# Shaping a minibinder for FMP46

A tryptophan in a loop, with an aromatic ring broad enough for several side chains to lean against, is the landmark of this site. The target is the putative mitochondrial redox protein FMP46 from Eremothecium, and the binder is a 66-residue miniprotein. All structures and binding changes here are computed predictions, not observations.

Target sequence: MSLLRTLQMQPRVITVFAEHANVGAASEILGALKTASGPKCKVQVSTMFPTLEQLIYMSEINRTAVAAQVPRLSELLQKPSFSEEFSSPLAQCTQDGVWRSQGGLWVDWEKRLLGADGQSVHELLGSSTMTID

Starting binder: SMSPAARRDFDRLARVGRRQLRLVRLHSRNPRDVARRMALIVAVAQEYARKHGDPGFVPRMLRALA

The binder's first helix runs past the target's Leu7 and Trp109, while its second faces Leu3, Leu4, Thr6, Leu7 and Gln10. Each design makes a substitution in the incumbent, the best binder so far, and is compared with it.

## Design 1: N30D

Problem: Is predicted binding stronger or weaker with N30D, in the loop between the binder's helices?

Solution: Neither; about equal. Neither Asn30 nor Asp30 keeps in touch with the target, which probably explains why the added charge matters little. The starting binder stays the incumbent.

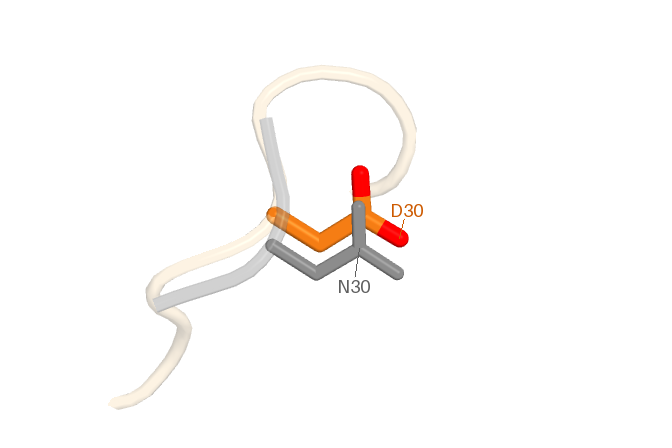
N30D, with no target residue near enough to draw; close-ups show the old side chain in gray, the new in orange and target residues in blue. Here and below, any dashes link polar atoms that lie close in one sampled model; the description keeps to bonds found in a majority of the models.

## Design 2: R37F

Problem: Give a verdict on R37F, in the second helix: tighter, looser or the same predicted binding?

Solution: About the same. Arg37 lies against the target's Gln10 and hydrogen-bonds to it, whereas phenylalanine can only lie against it. Elsewhere, binder Val16 gains contact with target Gln8, and binder Leu26 stops packing against target Gln54. These changes may balance out. Arg37 stays.

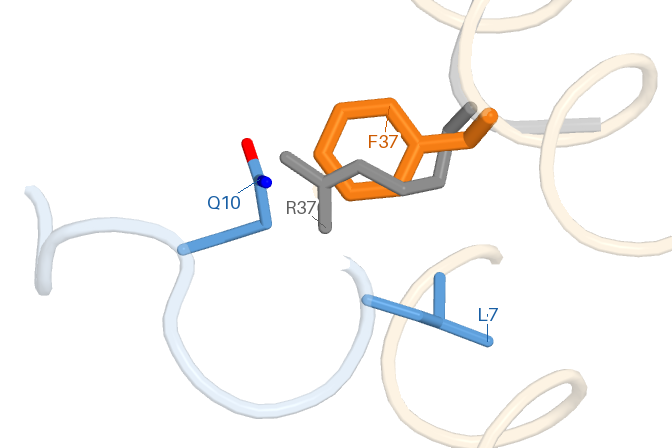
R37F beside target Leu7 and Gln10.

## Design 3: E47D

Problem: Is it correct that E47D, in the second helix, outperforms the incumbent in predicted binding?

Solution: Incorrect; performance is on par. Glu47 rests against the target's Leu3, which the shorter aspartate only grazes. Both are acidic, so charge may matter more here than reach. Glu47 stays.

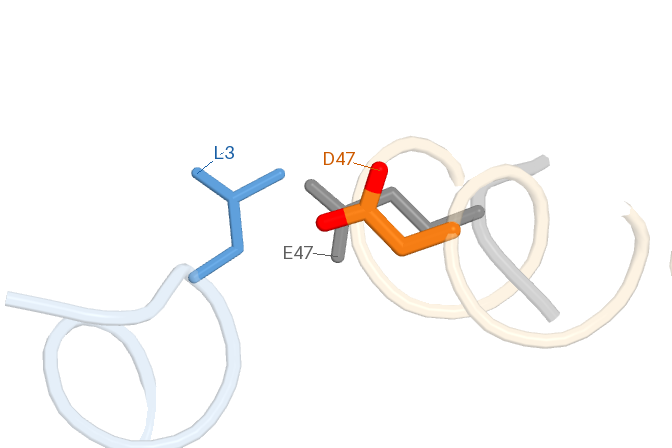
E47D beside target Leu3.

## Design 4: R37Q

Problem: Classify R37Q as affinity-enhancing, affinity-reducing or neutral in the prediction.

Solution: Neutral. Glutamine keeps the hydrogen bond to the target's Gln10 but gives up arginine's packing there. The binder's Val16 and Leu26 contacts change as they did with phenylalanine. A positive charge appears dispensable in this setting, but the substitution is not adopted.

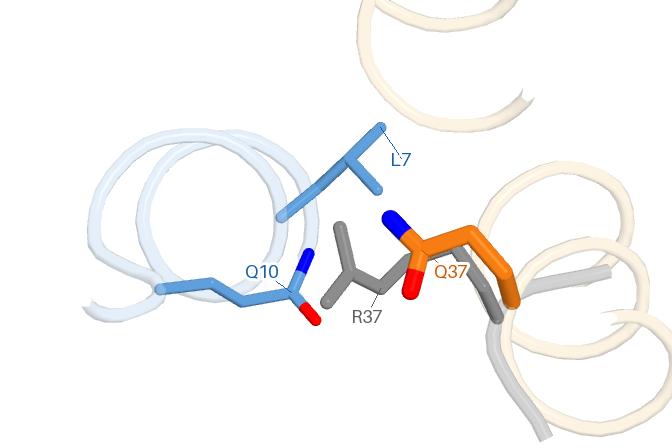
R37Q near target Leu7 and Gln10.

## Design 5: R37A

Problem: Pick the word for predicted binding with R37A: stronger or weaker?

Solution: Weaker. Alanine loses the target's Gln10 and just brushes Leu7. Binder Gln20 picks up contact with Gln10, but its hydrogen bond to the Leu7 backbone disappears, as does the bond from binder Arg29 to the backbone of target Phe86. Position 37 seems to need enough length to reach Gln10, so arginine remains.

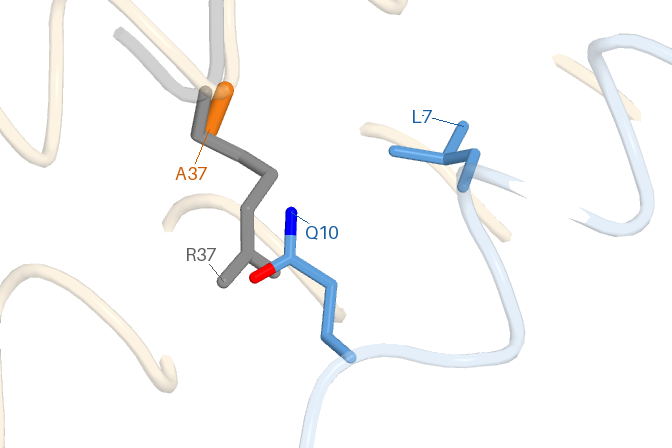
R37A with target Leu7 and Gln10.

## Design 6: V44F

Problem: Is modelled binding tighter, looser or the same with V44F, in the second helix?

Solution: Looser. Val44 nestles against the target's Leu3 and Leu4. Phenylalanine meets Leu3, Thr6 and Leu7 but leaves Leu4, while binder Val16 and Tyr48 gain contact with target Gln8 and Leu3, respectively. The ring may be too bulky to sit well among these leucines. Val44 stays.

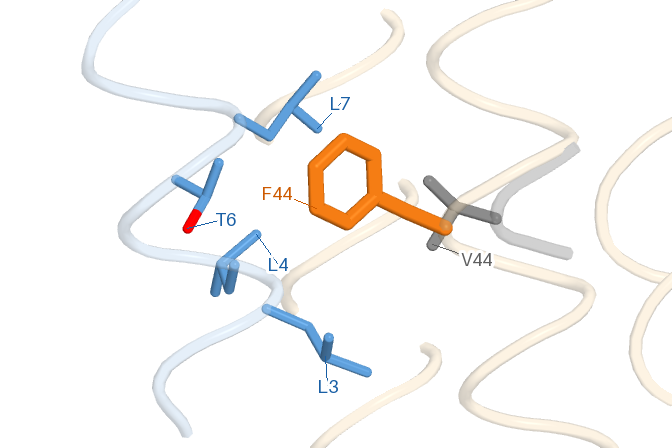
V44F among target Leu3, Leu4, Thr6 and Leu7.

## Design 7: V16I

Problem: Is it correct that V16I, in the first helix, is predicted to outperform the incumbent?

Solution: Correct; it outperforms it. Val16 touches the target's Leu7, and isoleucine keeps that contact while extending to Gln8. The extra carbon plausibly buries more surface while preserving the branched, nonpolar shape. V16I becomes the incumbent.

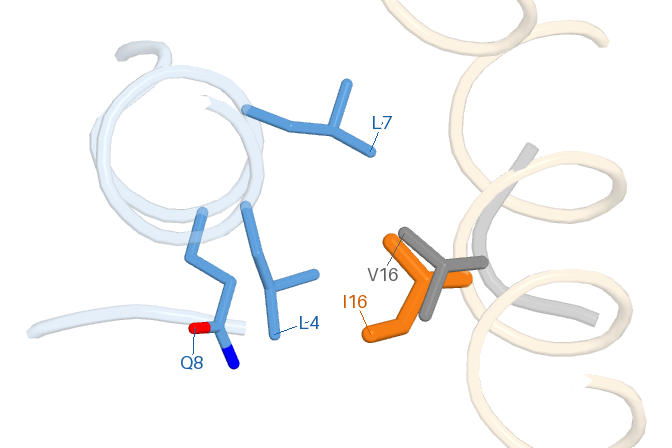
V16I facing target Leu4, Leu7 and Gln8.

## Design 8: V44L

Problem: Classify the predicted effect of V44L: affinity-enhancing, affinity-reducing or neutral?

Solution: Affinity-reducing. In the current incumbent, Val44 contacts the target's Leu3, Leu4 and Leu7. Leucine keeps Leu3 and Leu4 but loses Leu7, despite being longer. As with phenylalanine, a larger hydrophobic group seems to fit less well, and valine is retained.

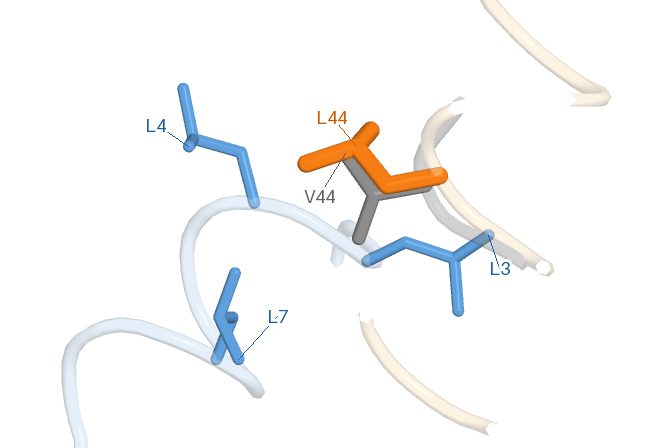
V44L among target Leu3, Leu4 and Leu7.

## Design 9: Y48F

Problem: Is computed binding stronger or weaker with Y48F, in the second helix?

Solution: Stronger. Both rings only skim the target's Leu4, although binder Leu40 now also meets target Gln10. Removing a hydroxyl may suit the nonpolar surroundings, but the direct contacts do not explain the gain. The incumbent becomes V16I+Y48F.

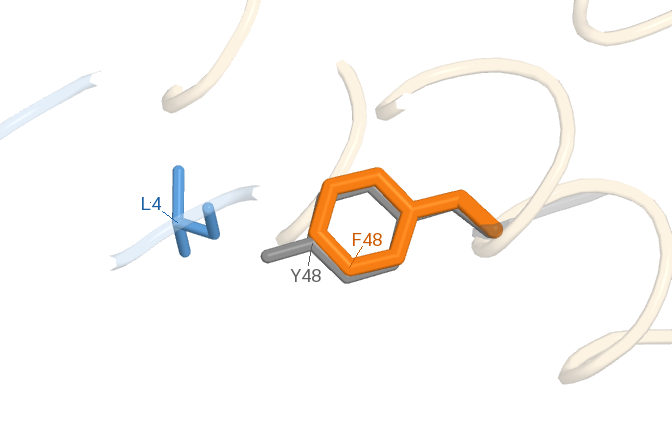
Y48F near target Leu4.

## Design 10: H27R

Problem: Give a verdict on H27R, in the first helix: tighter, looser or the same predicted binding?

Solution: Much looser. His27 sits against the target's Val13 and Trp109. Arginine keeps these contacts and adds a hydrogen bond to target Gln10, plus a backbone hydrogen bond with target Gln44. However, binder Arg37 loses its own bond to Gln10, and binder Arg29 its bond to the target's Phe86 backbone. The long, charged side chain may disrupt more than it adds. His27 stays.

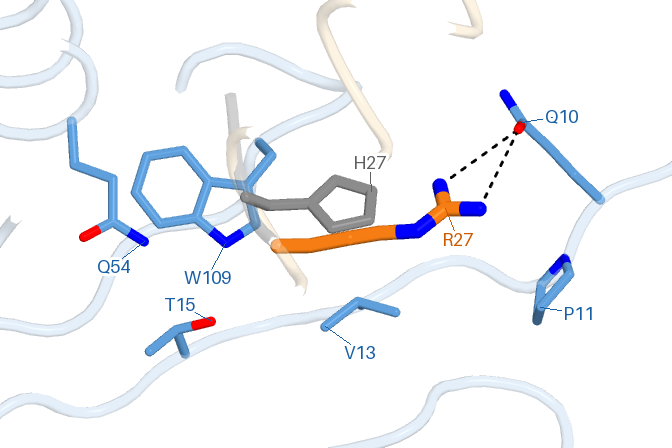
H27R with target residues including Gln10, Val13 and Trp109.

## Design 11: E47L

Problem: Is it correct that E47L outperforms the incumbent in modelled binding?

Solution: Incorrect; it underperforms by a wide margin. Leucine contacts the target's Leu3, as glutamate does, but the surroundings rearrange. Binder Arg12, Leu13 and Ile16 meet target Leu4, while binder Val44 leaves it. The salt bridge between binder Arg19 and target Glu110 also breaks. Contact with Leu3 is apparently not enough without the acidic group, so Glu47 remains.

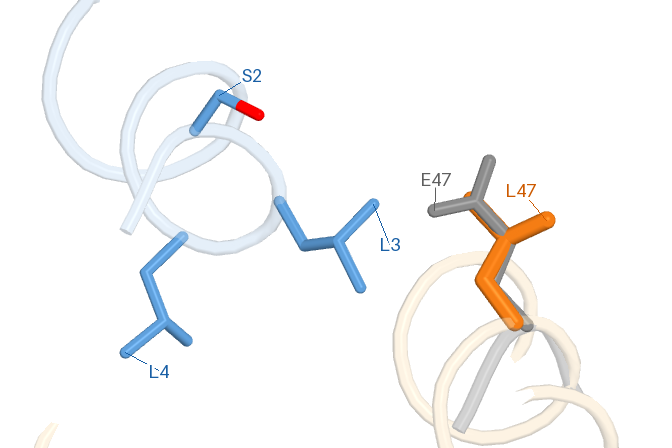
E47L beside target Ser2, Leu3 and Leu4.

## Design 12: H27W

Problem: Is H27W predicted to be affinity-enhancing, affinity-reducing or neutral?

Solution: Neutral. Tryptophan preserves histidine's contacts with the target's Val13 and Trp109, and binder Arg12 gains a hydrogen bond to target Gln8. There seems to be room for a larger ring but no reward for it. The incumbent is unchanged.

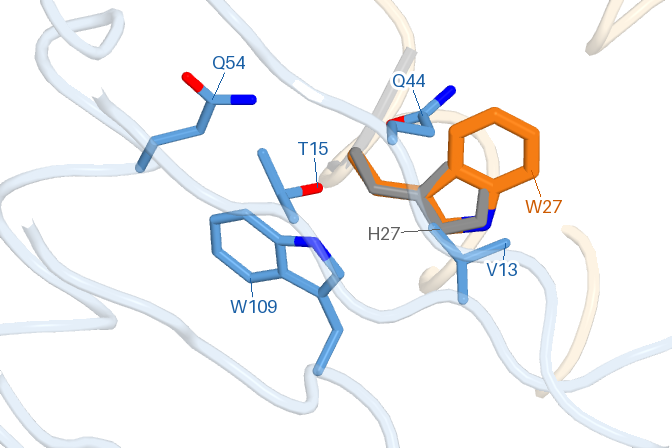
H27W with target residues including Val13 and Trp109.

## Design 13: E47N

Problem: Pick the word for predicted binding with E47N: stronger or weaker?

Solution: Weaker. Asparagine trades glutamate's packing against the target's Leu3 for a glancing touch. Similarly sized aspartate did the same without penalty, though in the starting binder. The comparison points to the negative charge, but no charged partner appears among this position's contacts. Glu47 stays.

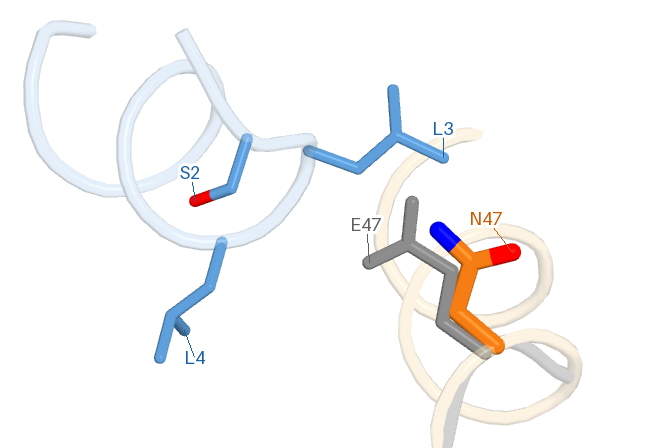
E47N near target Ser2, Leu3 and Leu4.

## Design 14: R37F

Problem: Give a verdict on R37F, now added to V16I+Y48F: tighter, looser or the same predicted binding?

Solution: Much looser. Phenylalanine again touches the target's Gln10 without arginine's hydrogen bond. This time binder Leu40 loses Gln10 and binder Val44 loses target Leu7. New contacts from binder Ile16, Arg19 and Gln20 to target Leu4, Glu110 and Gln10, respectively, do not compensate. The lost packing was absent from the starting binder, which may be why the same substitution was harmless there. Arg37 stays.

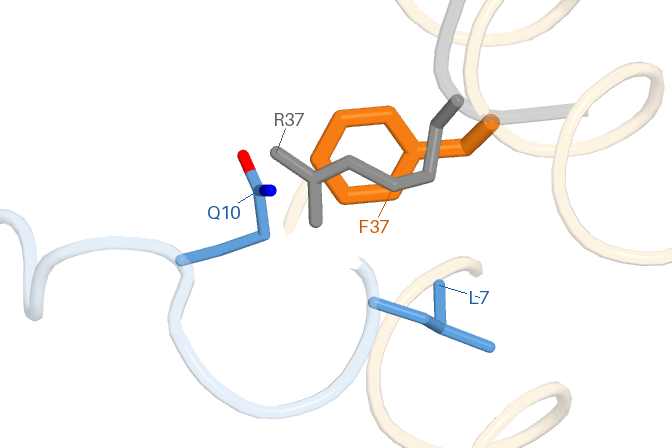
R37F in the V16I+Y48F binder, beside target Leu7 and Gln10.

## Design 15: I16P

Problem: Is it correct that I16P is expected to bind better than the incumbent?

Solution: Incorrect; it falls far behind. Ile16 covers the target's Leu7 and Gln8, whereas proline makes no lasting contact. Binder Leu40 and Val44 also lose target Gln10 and Leu7, respectively. Proline lacks the backbone NH that a helix uses for hydrogen bonding, so distortion may compound the lost packing. Ile16 is retained.

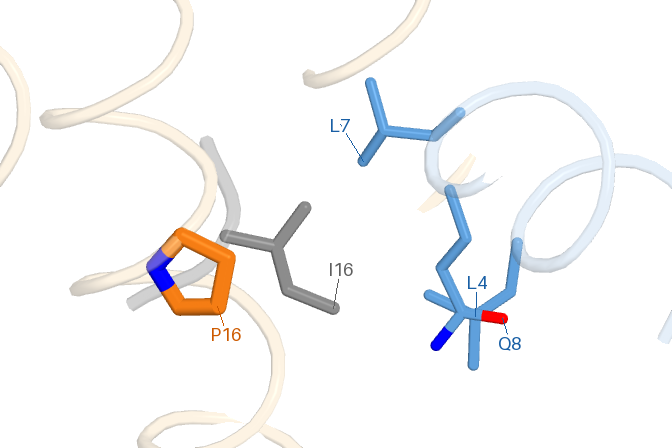
I16P opposite target Leu4, Leu7 and Gln8.

## Design 16: H27Y

Problem: Classify H27Y as affinity-enhancing, affinity-reducing or neutral in the prediction.

Solution: Neutral. Tyrosine lies against the target's Val13 and Trp109, just as histidine and tryptophan do. Since arginine fares so much worse, this spot seems to prefer an aromatic ring, whatever its size. His27 stays.

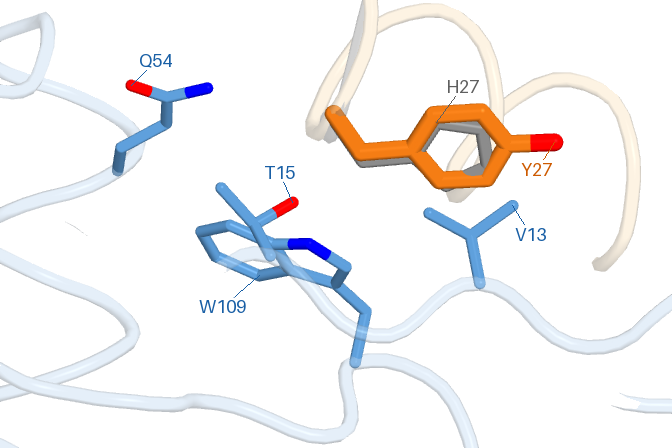
H27Y with target Val13, Thr15, Gln54 and Trp109.

## Design 17: V44I

Problem: Is modelled binding stronger or weaker with V44I?

Solution: Much weaker. Isoleucine keeps valine's contacts with the target's Leu3, Leu4 and Leu7. Binder Leu40 shifts from target Gln10 to Leu3, while binder Gln20 gains Gln10 and binder Arg37 gains Leu7. Even one extra carbon may nudge the helix out of place, though the contacts do not explain so large a drop. Val44 remains.

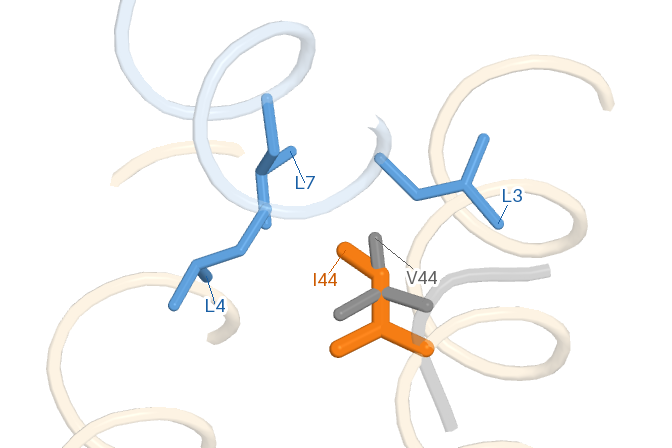
V44I among target Leu3, Leu4 and Leu7.

## Design 18: E47A

Problem: Give a verdict on E47A: tighter, looser or the same predicted binding?

Solution: Much looser. Alanine gives up glutamate's contact with the target's Leu3 and finds no replacement, and binder Val44 loses target Leu7. Removing both reach and charge likely accounts for the loss. Glu47 stays.

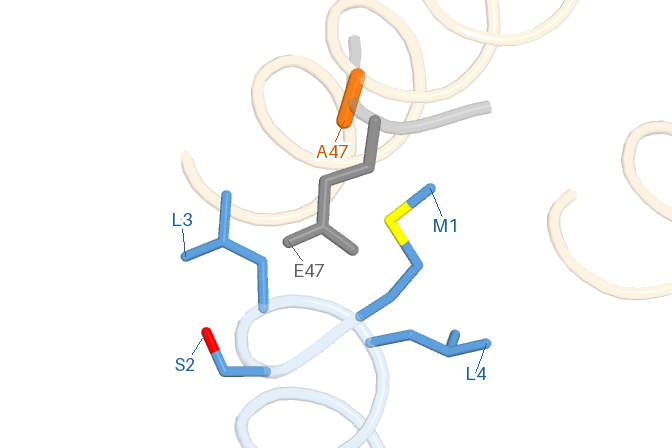
E47A near target Met1, Ser2, Leu3 and Leu4.

## What this target wants from a binder

The best design is V16I+Y48F, predicted to bind far better than the starting binder, with a confidently modelled interface.

Final binder: SMSPAARRDFDRLARIGRRQLRLVRLHSRNPRDVARRMALIVAVAQEFARKHGDPGFVPRMLRALA

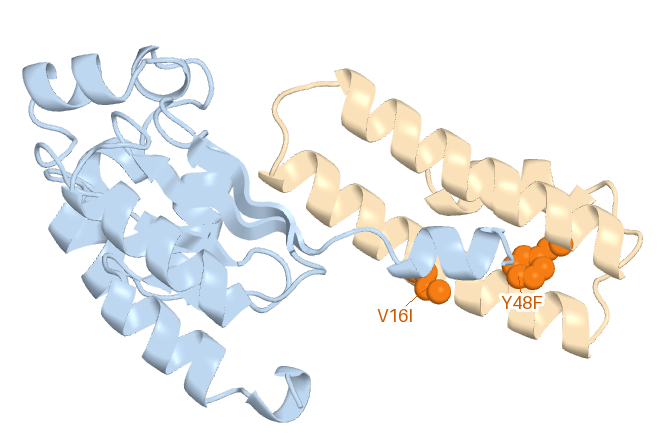
The final complex, with the target in pale blue, the binder in pale orange and the side chains that differ from the start as orange spheres.

Around the target's Leu3, Leu4 and Leu7, the predictions favor closely fitted hydrophobic side chains: isoleucine at binder position 16, valine at 44 and phenylalanine at the margin, at 48. They also favor an acidic residue at 47, a long hydrogen-bonding residue at 37 for target Gln10, and an aromatic ring at 27 against target Val13 and Trp109.

Other binder residues carry the modelled interface but were never varied. Leu23 and Leu26 lie against target Trp109, and Leu40 and Ile41 against target Leu7. Arg19 pairs with target Glu110, Gln20 hydrogen-bonds to the backbone of target Leu7, and Arg29 to that of target Phe49 and Phe86.

In the binder, the predictions argue against proline at 16, arginine at 27, enlarging Val44 and removing the charge at 47. They also disfavor alanine at 37, and phenylalanine there once V16I+Y48F is in place. Extra contacts alone do not ensure better predicted binding, and a substitution tolerated in one binder needs checking again in the next.